Side-chain substitutions in a minibinder for a bacterial acyl carrier protein

The starting design was a minibinder of 63 residues, modelled with two of its helices lying against a bacterial acyl carrier protein.

Target sequence: MTRDDIMEKVVEVLEDALGADPEDIVPAASLTADLDAESIDFLDIVFKLEQTFGFKVGQGELFPENMTDNEEWVQGDDITEAGMAMLQEKLPHVDLTPVIESKKVSKLAGIVTVDSIVNFVERKLDAAG

Starting design: SAVAAANAKTEARIRVADYRMRELRRNRGKLDPEYFRENYSELQIIRRELVERLERSRRATGQ

The two are predicted to dock like this:
């Protein structure tokens, strides 16, 4: 399955889950900031990705659980060195540049894009063989 | 209207939560008990918040 094939199917998933116009579902679009996604939509998107591609998604695989209740990772709005290492390990599918440069938890808002989802699917399919 | 569209989307999200809760219950015997409890509780919290949002919207518009 090519990356273009994956993108086409991800656009269909996001259109169905979010009710978004396909012309707005572009690689750089932030799911929350640009497509109005919220927590229940991420659960729905995960379910639809599982059905579409035939893999299972673990809790927190697509994006991390809330970091703010772990003082080892986050102190106020500041991400610690341990927190940064955890983000990079858990989110290889996400371009973390805004968070790496700022070290601010607030920069995680909107960090997951359509392209992030395509990267995630591509990595899951590669791992499955 | 914009309010009606927002309410319809909230209602759809409640239906997603209900569907996911039913799927968890149907598969309970095959699931780790802690996994079931945690995921079911999360969905209950999300659903409650969505219902409250819908009720607030309806009170504000007299519907």
């Amino acid at each position: 399955m090519t990356r273009d094939d994956i993108m086409e199917k991800v656009v269909e998933v996001l259109e169905d889950a979010l009710g978004a116009d396909p012309e707005d579902i572009v690689p750089a679009a932030s799911l929350t900031a640009d497509l109005d996604a919220e927590s229940i939509d991420f659960l729905d998107i995960v379910f639809k990705l599982e059905q579409t591609f035939g893999f299972k998604v673990g809790q927190g695989e697509l994006f991390p659980e809330n970091m703010t209740d772990n003082e080892e990772w986050v102190q106020g709005d500041d991400i610690t060195e341990a927190g940064m290492a955890m983000l990079q390990e858990k989110l290889p599918h996400v371009d973390l540049t805004p968070v790496i440069e700022s070290k601010k938890v607030s920069k995680l808002a909107g960090i997951v894009t359509v392209d992030s989802i395509v990267n995630f699917v591509e990595r899951k399919l590669d791992a499955a063989g | 209207s914009a309010v009606a569209a927002a309410n319809a989307k909230t209602e759809a999200r409640i239906r997603v939560a209900d569907y996911r809760m039913r799927e968890l219950r149907r598969n309970r015997g095959k699931l780790d008990p802690e996994y079931f409890r945690e995921n079911y509780s999360e969905l209950q919290i999300i659903r409650r918040e969505l219902v409250e949002r819908l009720e607030r919207s309806r009170r504000a518009t007299g519907q």

On the binder's first helix, Lys9 and Arg13 formed salt bridges to the target, the former with Asp36 and the latter with Glu38 and Asp41. Val16 rested on the target's Ile40 and Asp44, while Tyr19 and Arg20 leaned on its Phe47. From the second helix, Ile46 met the target's Ile40 and Arg53 paired with its Glu38.

All the structures and binding effects described here came from computer prediction, and none from measurement at the bench. Each design was compared with its parent, the best design up to that point. Substitutions always refer to the binder.

1. Val16→Thr + Arg20→Tyr made predicted binding much stronger. On the first helix, Thr16 sat against the target's Ile40 and Asp44 as valine had. Arg20 had touched only the target's Phe47, whereas Tyr20 also lay against Asp44 and hydrogen-bonded to it. An aromatic ring tipped with a hydroxyl plausibly suits a spot where a phenyl ring adjoins a carboxylate, although the two substitutions shared the credit. The binder's Leu43 also came to rest on the target's Leu43, while Tyr19 left Phe47. This design became the parent.

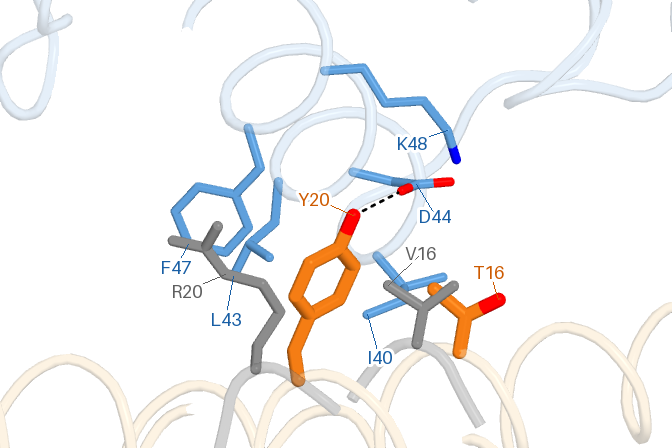
Val16→Thr + Arg20→Tyr near the target's Ile40, Asp44 and Phe47, with old side chains in gray, new ones in orange and target residues in blue. In every panel, a dashed line is a polar contact in that particular model; a bond that most other predictions lack is treated as absent in the text.

2. With Leu50→Phe, computed binding went down sharply. Leucine, on the second helix, had only grazed the target's Glu38 and Ile40, and phenylalanine pressed against both. However, the binder's Leu43 lost the target's Leu43, and its Ile46 lost the target's Ile40. The larger ring may have propped the helix away from the surface.

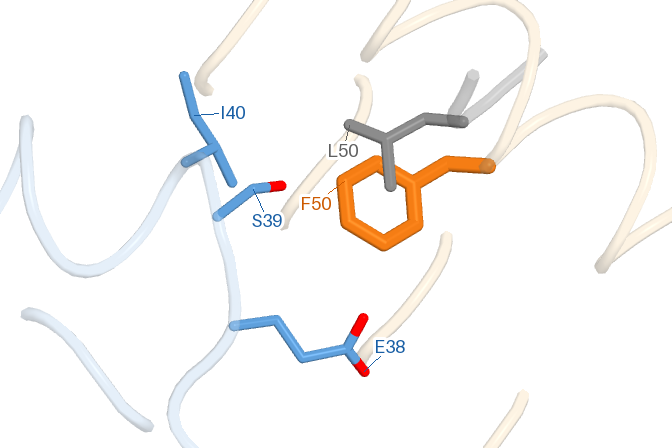
Leu50→Phe beside the target's Glu38, Ser39 and Ile40.

3. Arg13→Tyr caused the modelled interface to deteriorate severely. In the parent, this arginine formed salt bridges with the target's Asp36, Glu38 and Asp41 and a hydrogen bond to the Asp36 backbone. With tyrosine, the binder could not be placed reliably, so there were no new contacts to read. Losing a positive charge amid so many carboxylates was the likely cause.

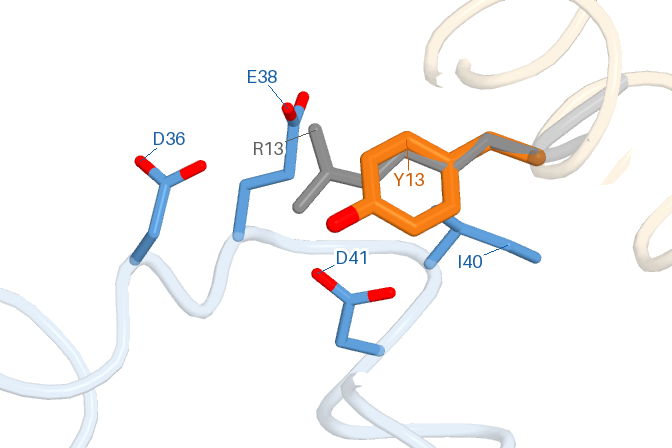
Arg13→Tyr, laid onto the parent's pose, with the target's Asp36, Glu38, Ile40 and Asp41.

4. Predicted binding was far weaker with Tyr35→Asn + Arg53→Gln, both on the second helix. Position 35 had no lasting contact with the target before or after. Arg53 had formed a salt bridge with the target's Glu38, and neutral glutamine found no stable partner. That loss was the visible explanation, but removing the tyrosine may also have mattered.

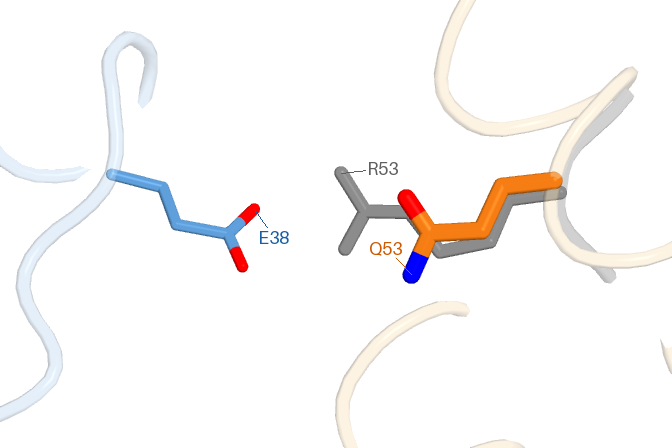
Arg53→Gln and the target's Glu38.

5. Leu43→Glu sent computed binding steeply down. The binder's leucine, midway along the second helix, had rested on the target's Leu43, and the glutamate variant yielded no dependable pose. A carboxylate is costly to bury against hydrocarbon, and the acidic target may have repelled it as well.

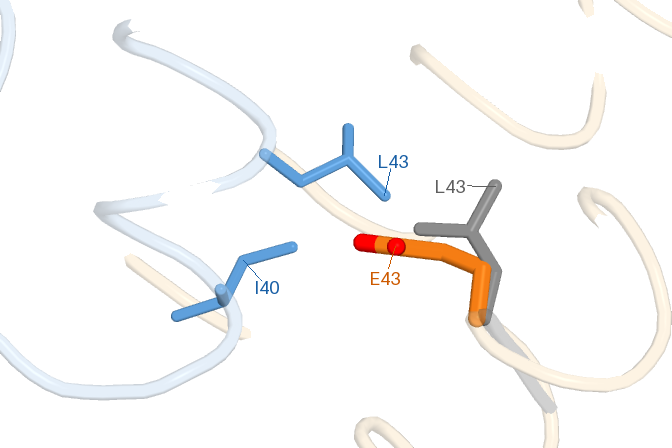
Leu43→Glu, superimposed on the parent's pose, near the target's Ile40 and Leu43.

6. The modelled interface deteriorated greatly with Arg13→Val. As with tyrosine, the binder's position became uncertain. Valine is short and uncharged, and cannot replace arginine's salt bridges to the target's Asp36, Glu38 and Asp41. A large and a small neutral residue had now fared alike, which pointed toward charge as the missing ingredient.

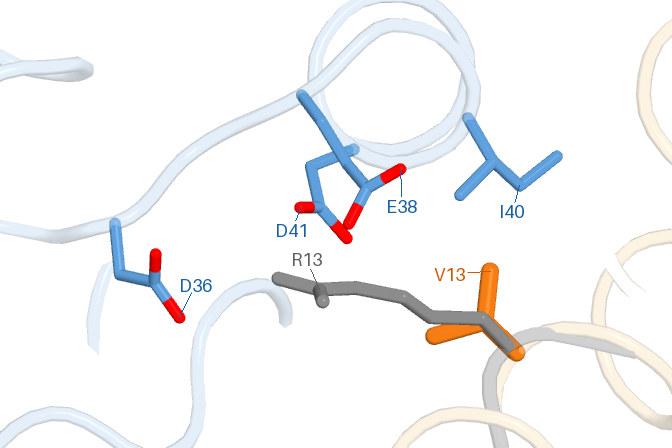
Arg13→Val, placed on the parent's pose, among the target's Asp36, Glu38, Ile40 and Asp41.

7. Leu43→Arg left predicted binding much weaker. Leucine's contact with the target's Leu43 again gave way to a complex that could not be modelled with confidence. Since a positive charge did no better than a negative one, the position appeared to need a nonpolar side chain, despite the target's overall acidity.

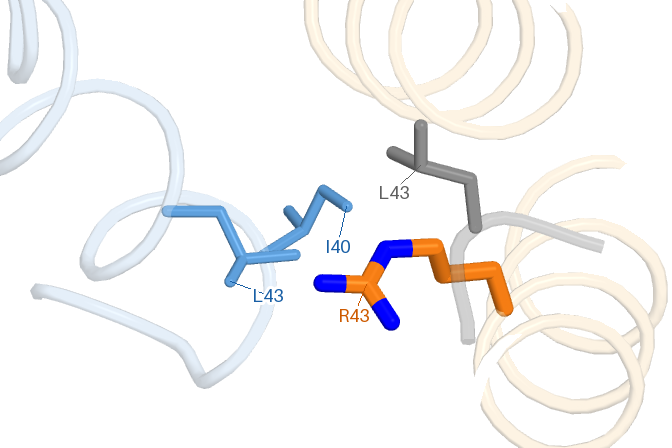
Leu43→Arg with the target's Ile40 and Leu43.

8. With Arg13→Lys, computed binding went up substantially. Lysine kept the salt bridges to the target's Glu38 and Asp41 and still lay against Ile40, but gave up arginine's links to Asp36. The binder's Ala17 eased off the target's Ile40, and farther away its Tyr35 now hydrogen-bonded to the target's Glu50 and lay against Glu50 and Lys56. Perhaps keeping the charge while releasing Asp36 let the binder settle more favorably across the site. Lys13 was carried forward in the new parent.

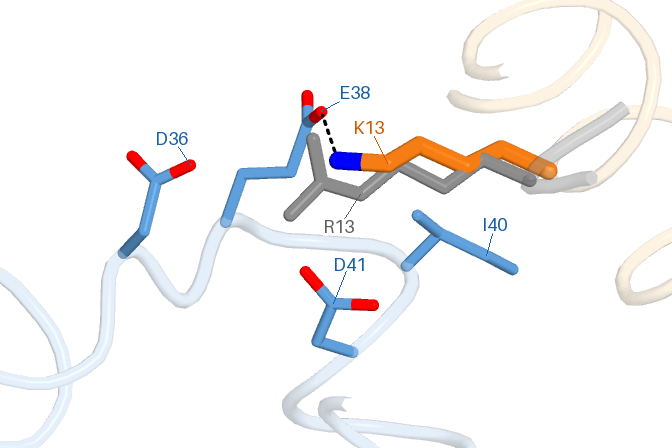
Arg13→Lys with the target's Asp36, Glu38, Ile40 and Asp41.

9. Glu23→Arg brought a large drop in computed binding. The glutamate, on the first helix, had no persistent target contact, and arginine merely brushed the target's Phe47 and Gln51. Meanwhile, the binder's Glu38 lost touch with the target's Gln59. These small changes did not account for so large an effect.

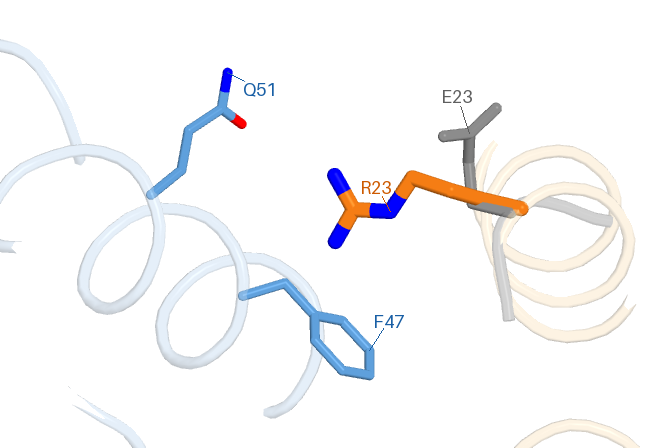
Arg at binder position 23 in place of Glu, near the target's Phe47 and Gln51.

10. For Lys13→Arg + Thr16→Ile, the modelled interface deteriorated markedly. Arginine regained its hydrogen bond to the backbone of the target's Asp36, and isoleucine covered the target's Ile40 and Asp44 much as threonine had. Restoring arginine undid the favorable substitution of design 8 and could have explained the result alone, so the effect of isoleucine remained unknown.

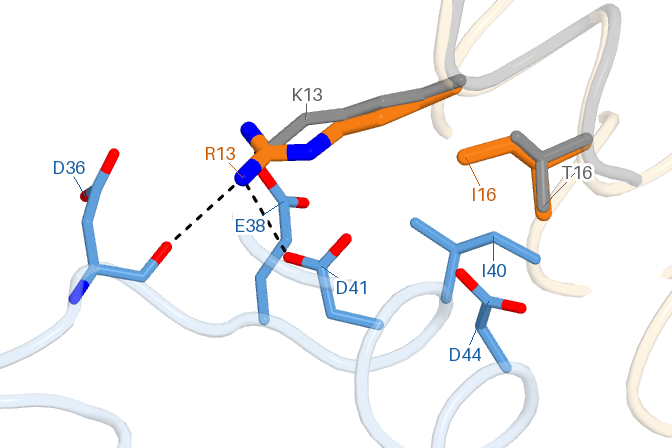
Lys13→Arg + Thr16→Ile with the target's Asp36, Glu38, Ile40, Asp41 and Asp44.

11. Ser41→Arg left predicted binding essentially unchanged. Neither side chain at this second-helix position made a lasting contact with the target. An extra positive charge apparently offered little without an acidic partner in reach, and the parent kept its serine.

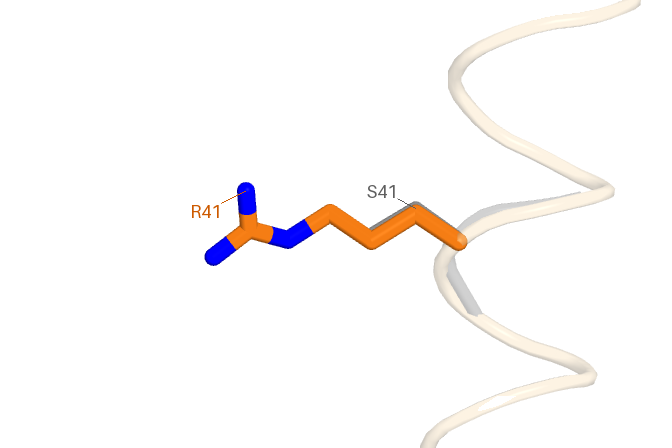
Ser41→Arg, with no target residue near enough to be drawn.

12. Thr16→Val + Tyr20→Arg made predicted binding far weaker. Valine touched the same target residues as threonine. Arginine still leaned on the target's Phe47 but lacked tyrosine's hydrogen bond and packing with Asp44, and the binder's Tyr35 came away from the target's Glu50 and Lys56. This reversal of design 1 showed that the pair still mattered alongside Lys13. The contacts pointed to position 20, but again did not separate the two.

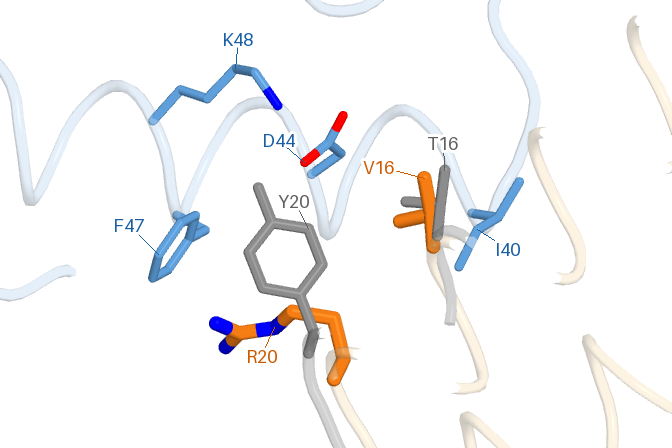
Thr16→Val + Tyr20→Arg beside the target's Ile40, Asp44, Phe47 and Lys48.

13. Computed binding fell a long way with Tyr35→Trp + Ile46→His. Tryptophan held neither of the target residues that Tyr35 had reached, Glu50 and Lys56. Ile46 had nestled among the target's Ser39, Ile40 and Leu43, while the more polar histidine retained only Ser39. The whole binder shifted, gaining contacts along its first helix and losing others along its second. Either substitution could have loosened the second helix.

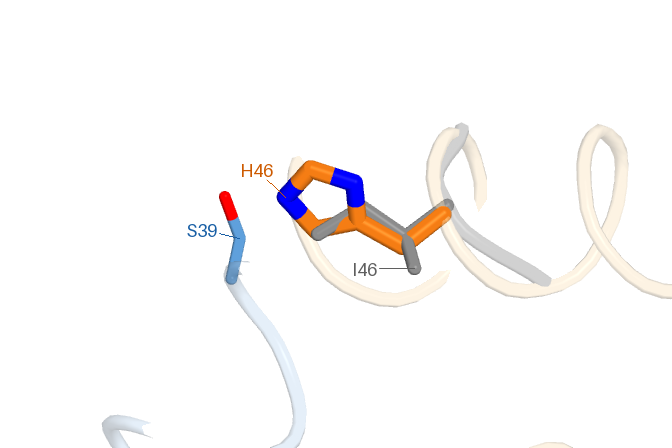
Ile46→His by the target's Ser39, with the old binder laid onto the new pose.

14. Arg53→Lys weakened predicted binding. Arginine had formed a salt bridge with the target's Glu38, and lysine hardly reached that residue. The charge was the same, so arginine's greater length and broader head probably mattered here. The very exchange that had helped at position 13 was unfavorable at position 53.

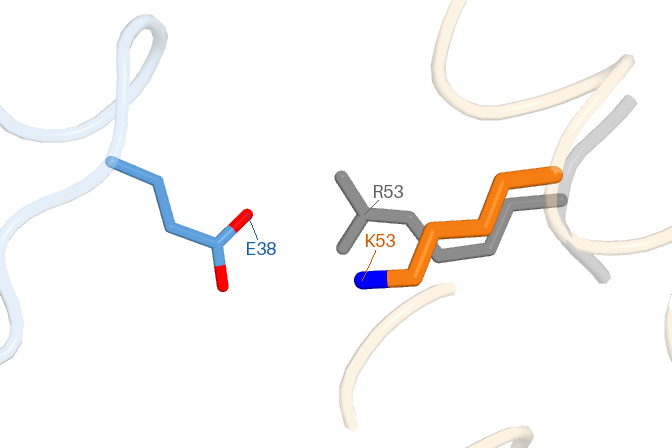
Arg53→Lys opposite the target's Glu38.

15. With Asn39→Tyr, the modelled interface improved. Asparagine, on the second helix, had touched only the target's Phe47. Tyrosine lay against the target's Leu43, Phe47 and Gln59 and hydrogen-bonded to the loop backbone at Val57, Gly58 and Gln59. The binder's Glu42 also gained a hydrogen bond to Gln59, although its Leu43 lost contact with Phe47. The ring seemed to cover nonpolar surface while delivering its hydroxyl to the loop. This design became the parent.

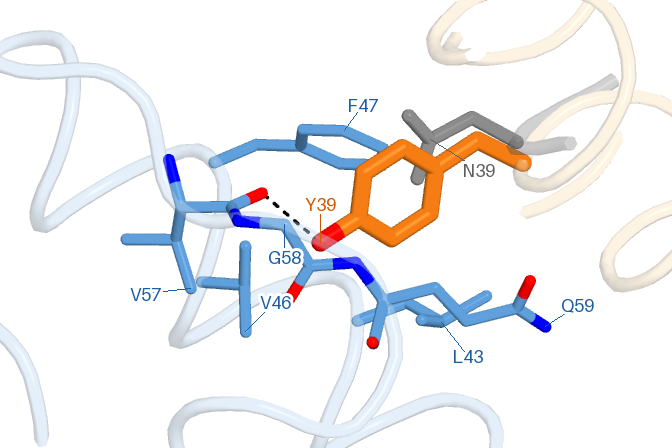
Asn39→Tyr with the target's Leu43, Phe47, Val57, Gly58 and Gln59.

16. Lys13→Arg + Tyr39→Phe drove computed binding strongly down. Arginine returned to the target's Asp36, and the binder's Tyr35 let go of the target's Glu50 and Lys56, mirroring design 8. Phenylalanine, having no hydroxyl, made no hydrogen bonds to the loop and touched only the target's Leu43. That suggested a role for the hydroxyl, but with arginine restored as well, its worth could not be judged separately.

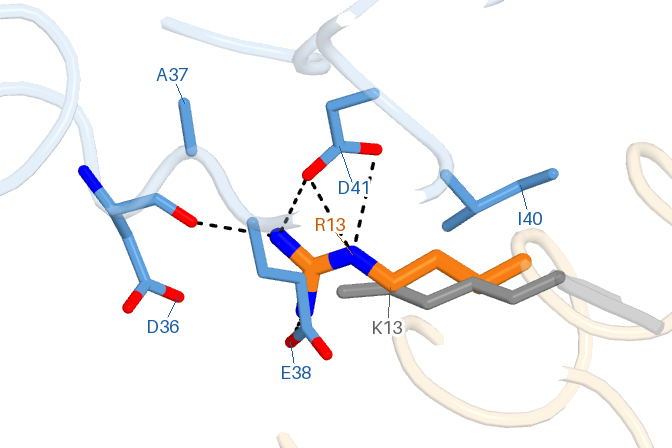
Lys13→Arg near the target's Asp36, Glu38, Ile40 and Asp41.

17. Tyr20→Asn + Tyr39→Lys made the modelled interface deteriorate considerably. Asn20 preserved the hydrogen bond to the target's Asp44 and the contact with Phe47, but no longer packed against Asp44. Lys39 touched only Phe47, forfeiting the target's Leu43 and the loop, and the binder's Glu42 lost its hydrogen bond to the target's Gln59. Ring surface was removed at both positions, and how the cost was divided remained unclear.

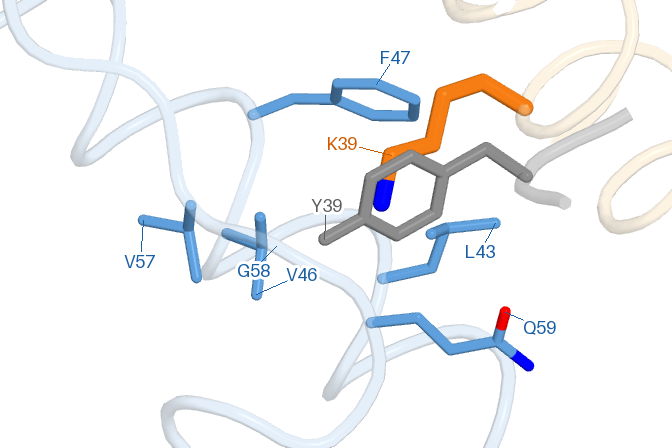
Tyr39→Lys facing the target's Leu43, Phe47 and the loop from Val57 to Gln59.

18. Predicted binding became much weaker with Ala17→Ile. Alanine, on the first helix, had only skimmed the target's Ile40, and isoleucine sat firmly against it. In exchange, the binder's Thr16 lost the target's Ile40 and Asp44, and its Leu50 also lost Ile40. As in design 2, added bulk beside Ile40 seemed to displace neighbors that already fitted.

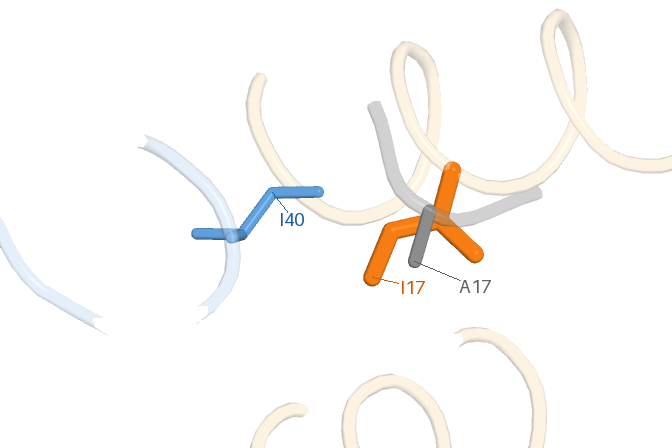
Ala17→Ile against the target's Ile40.

19. Glu38→Thr + Tyr39→Trp left computed binding about level. The binder's Thr38 touched the target's Gln59 as glutamate had. Tryptophan extended the packing to the target's Val46 and Gly58, but hydrogen-bonded to the loop backbone only at Val57. Broader packing may have offset the lost hydrogen bonds, though the threonine could also have contributed. The parent was retained.

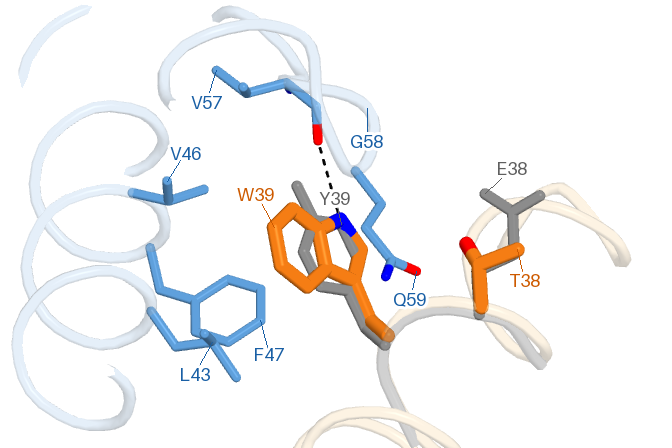
Glu38→Thr + Tyr39→Trp with the target's Leu43, Val46, Phe47 and the loop from Val57 to Gln59.

The best design overall was design 15, which carried Arg13→Lys + Val16→Thr + Arg20→Tyr + Asn39→Tyr. Its interface was modelled with confidence, and its predicted binding was far stronger than that of the starting design.

Final design: SAVAAANAKTEAKIRTADYYMRELRRNRGKLDPEYFREYYSELQIIRRELVERLERSRRATGQ

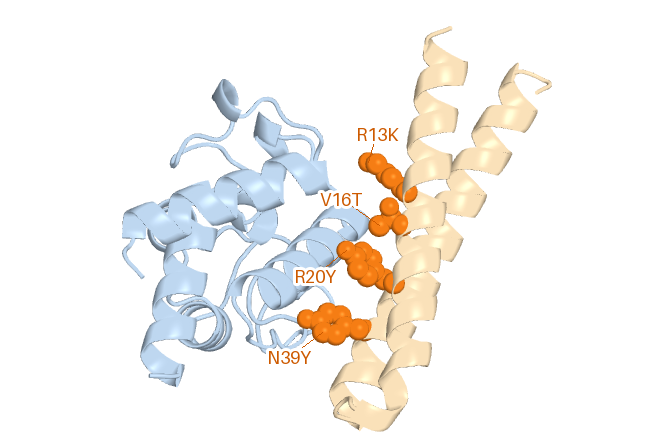
The final complex, with the target in pale blue, the binder in pale orange and the side chains that differ from the start as orange spheres.

At the target's acidic Glu38 and Asp41, the predictions favored positive charges of the appropriate reach. Binder position 13 did best with lysine, and the neutral residues tried there left no reliable pose. Position 53 preferred arginine for reaching the target's Glu38.

Over the target's Ile40 and Leu43, the predictions favored closely fitted nonpolar side chains, namely the binder's Leu43, Ile46 and Leu50, with a small Ala17 alongside. Around the target's Phe47 they favored rings that could also hydrogen-bond. Tyr20, together with Thr16, engaged the target's Asp44, and Tyr39 reached the backbone of the target's loop, where tryptophan was comparable when paired with Thr38. The binder's Tyr35 extended the interface to the target's Glu50 and Lys56, though it was never substituted alone.

The predictions argued against either charge at binder position 43, extra bulk at positions 17 and 50, and arginine at position 23. They also gave no reward for a positive charge that met no partner. Throughout, a new contact was best judged together with what it cost the rest of the modelled interface.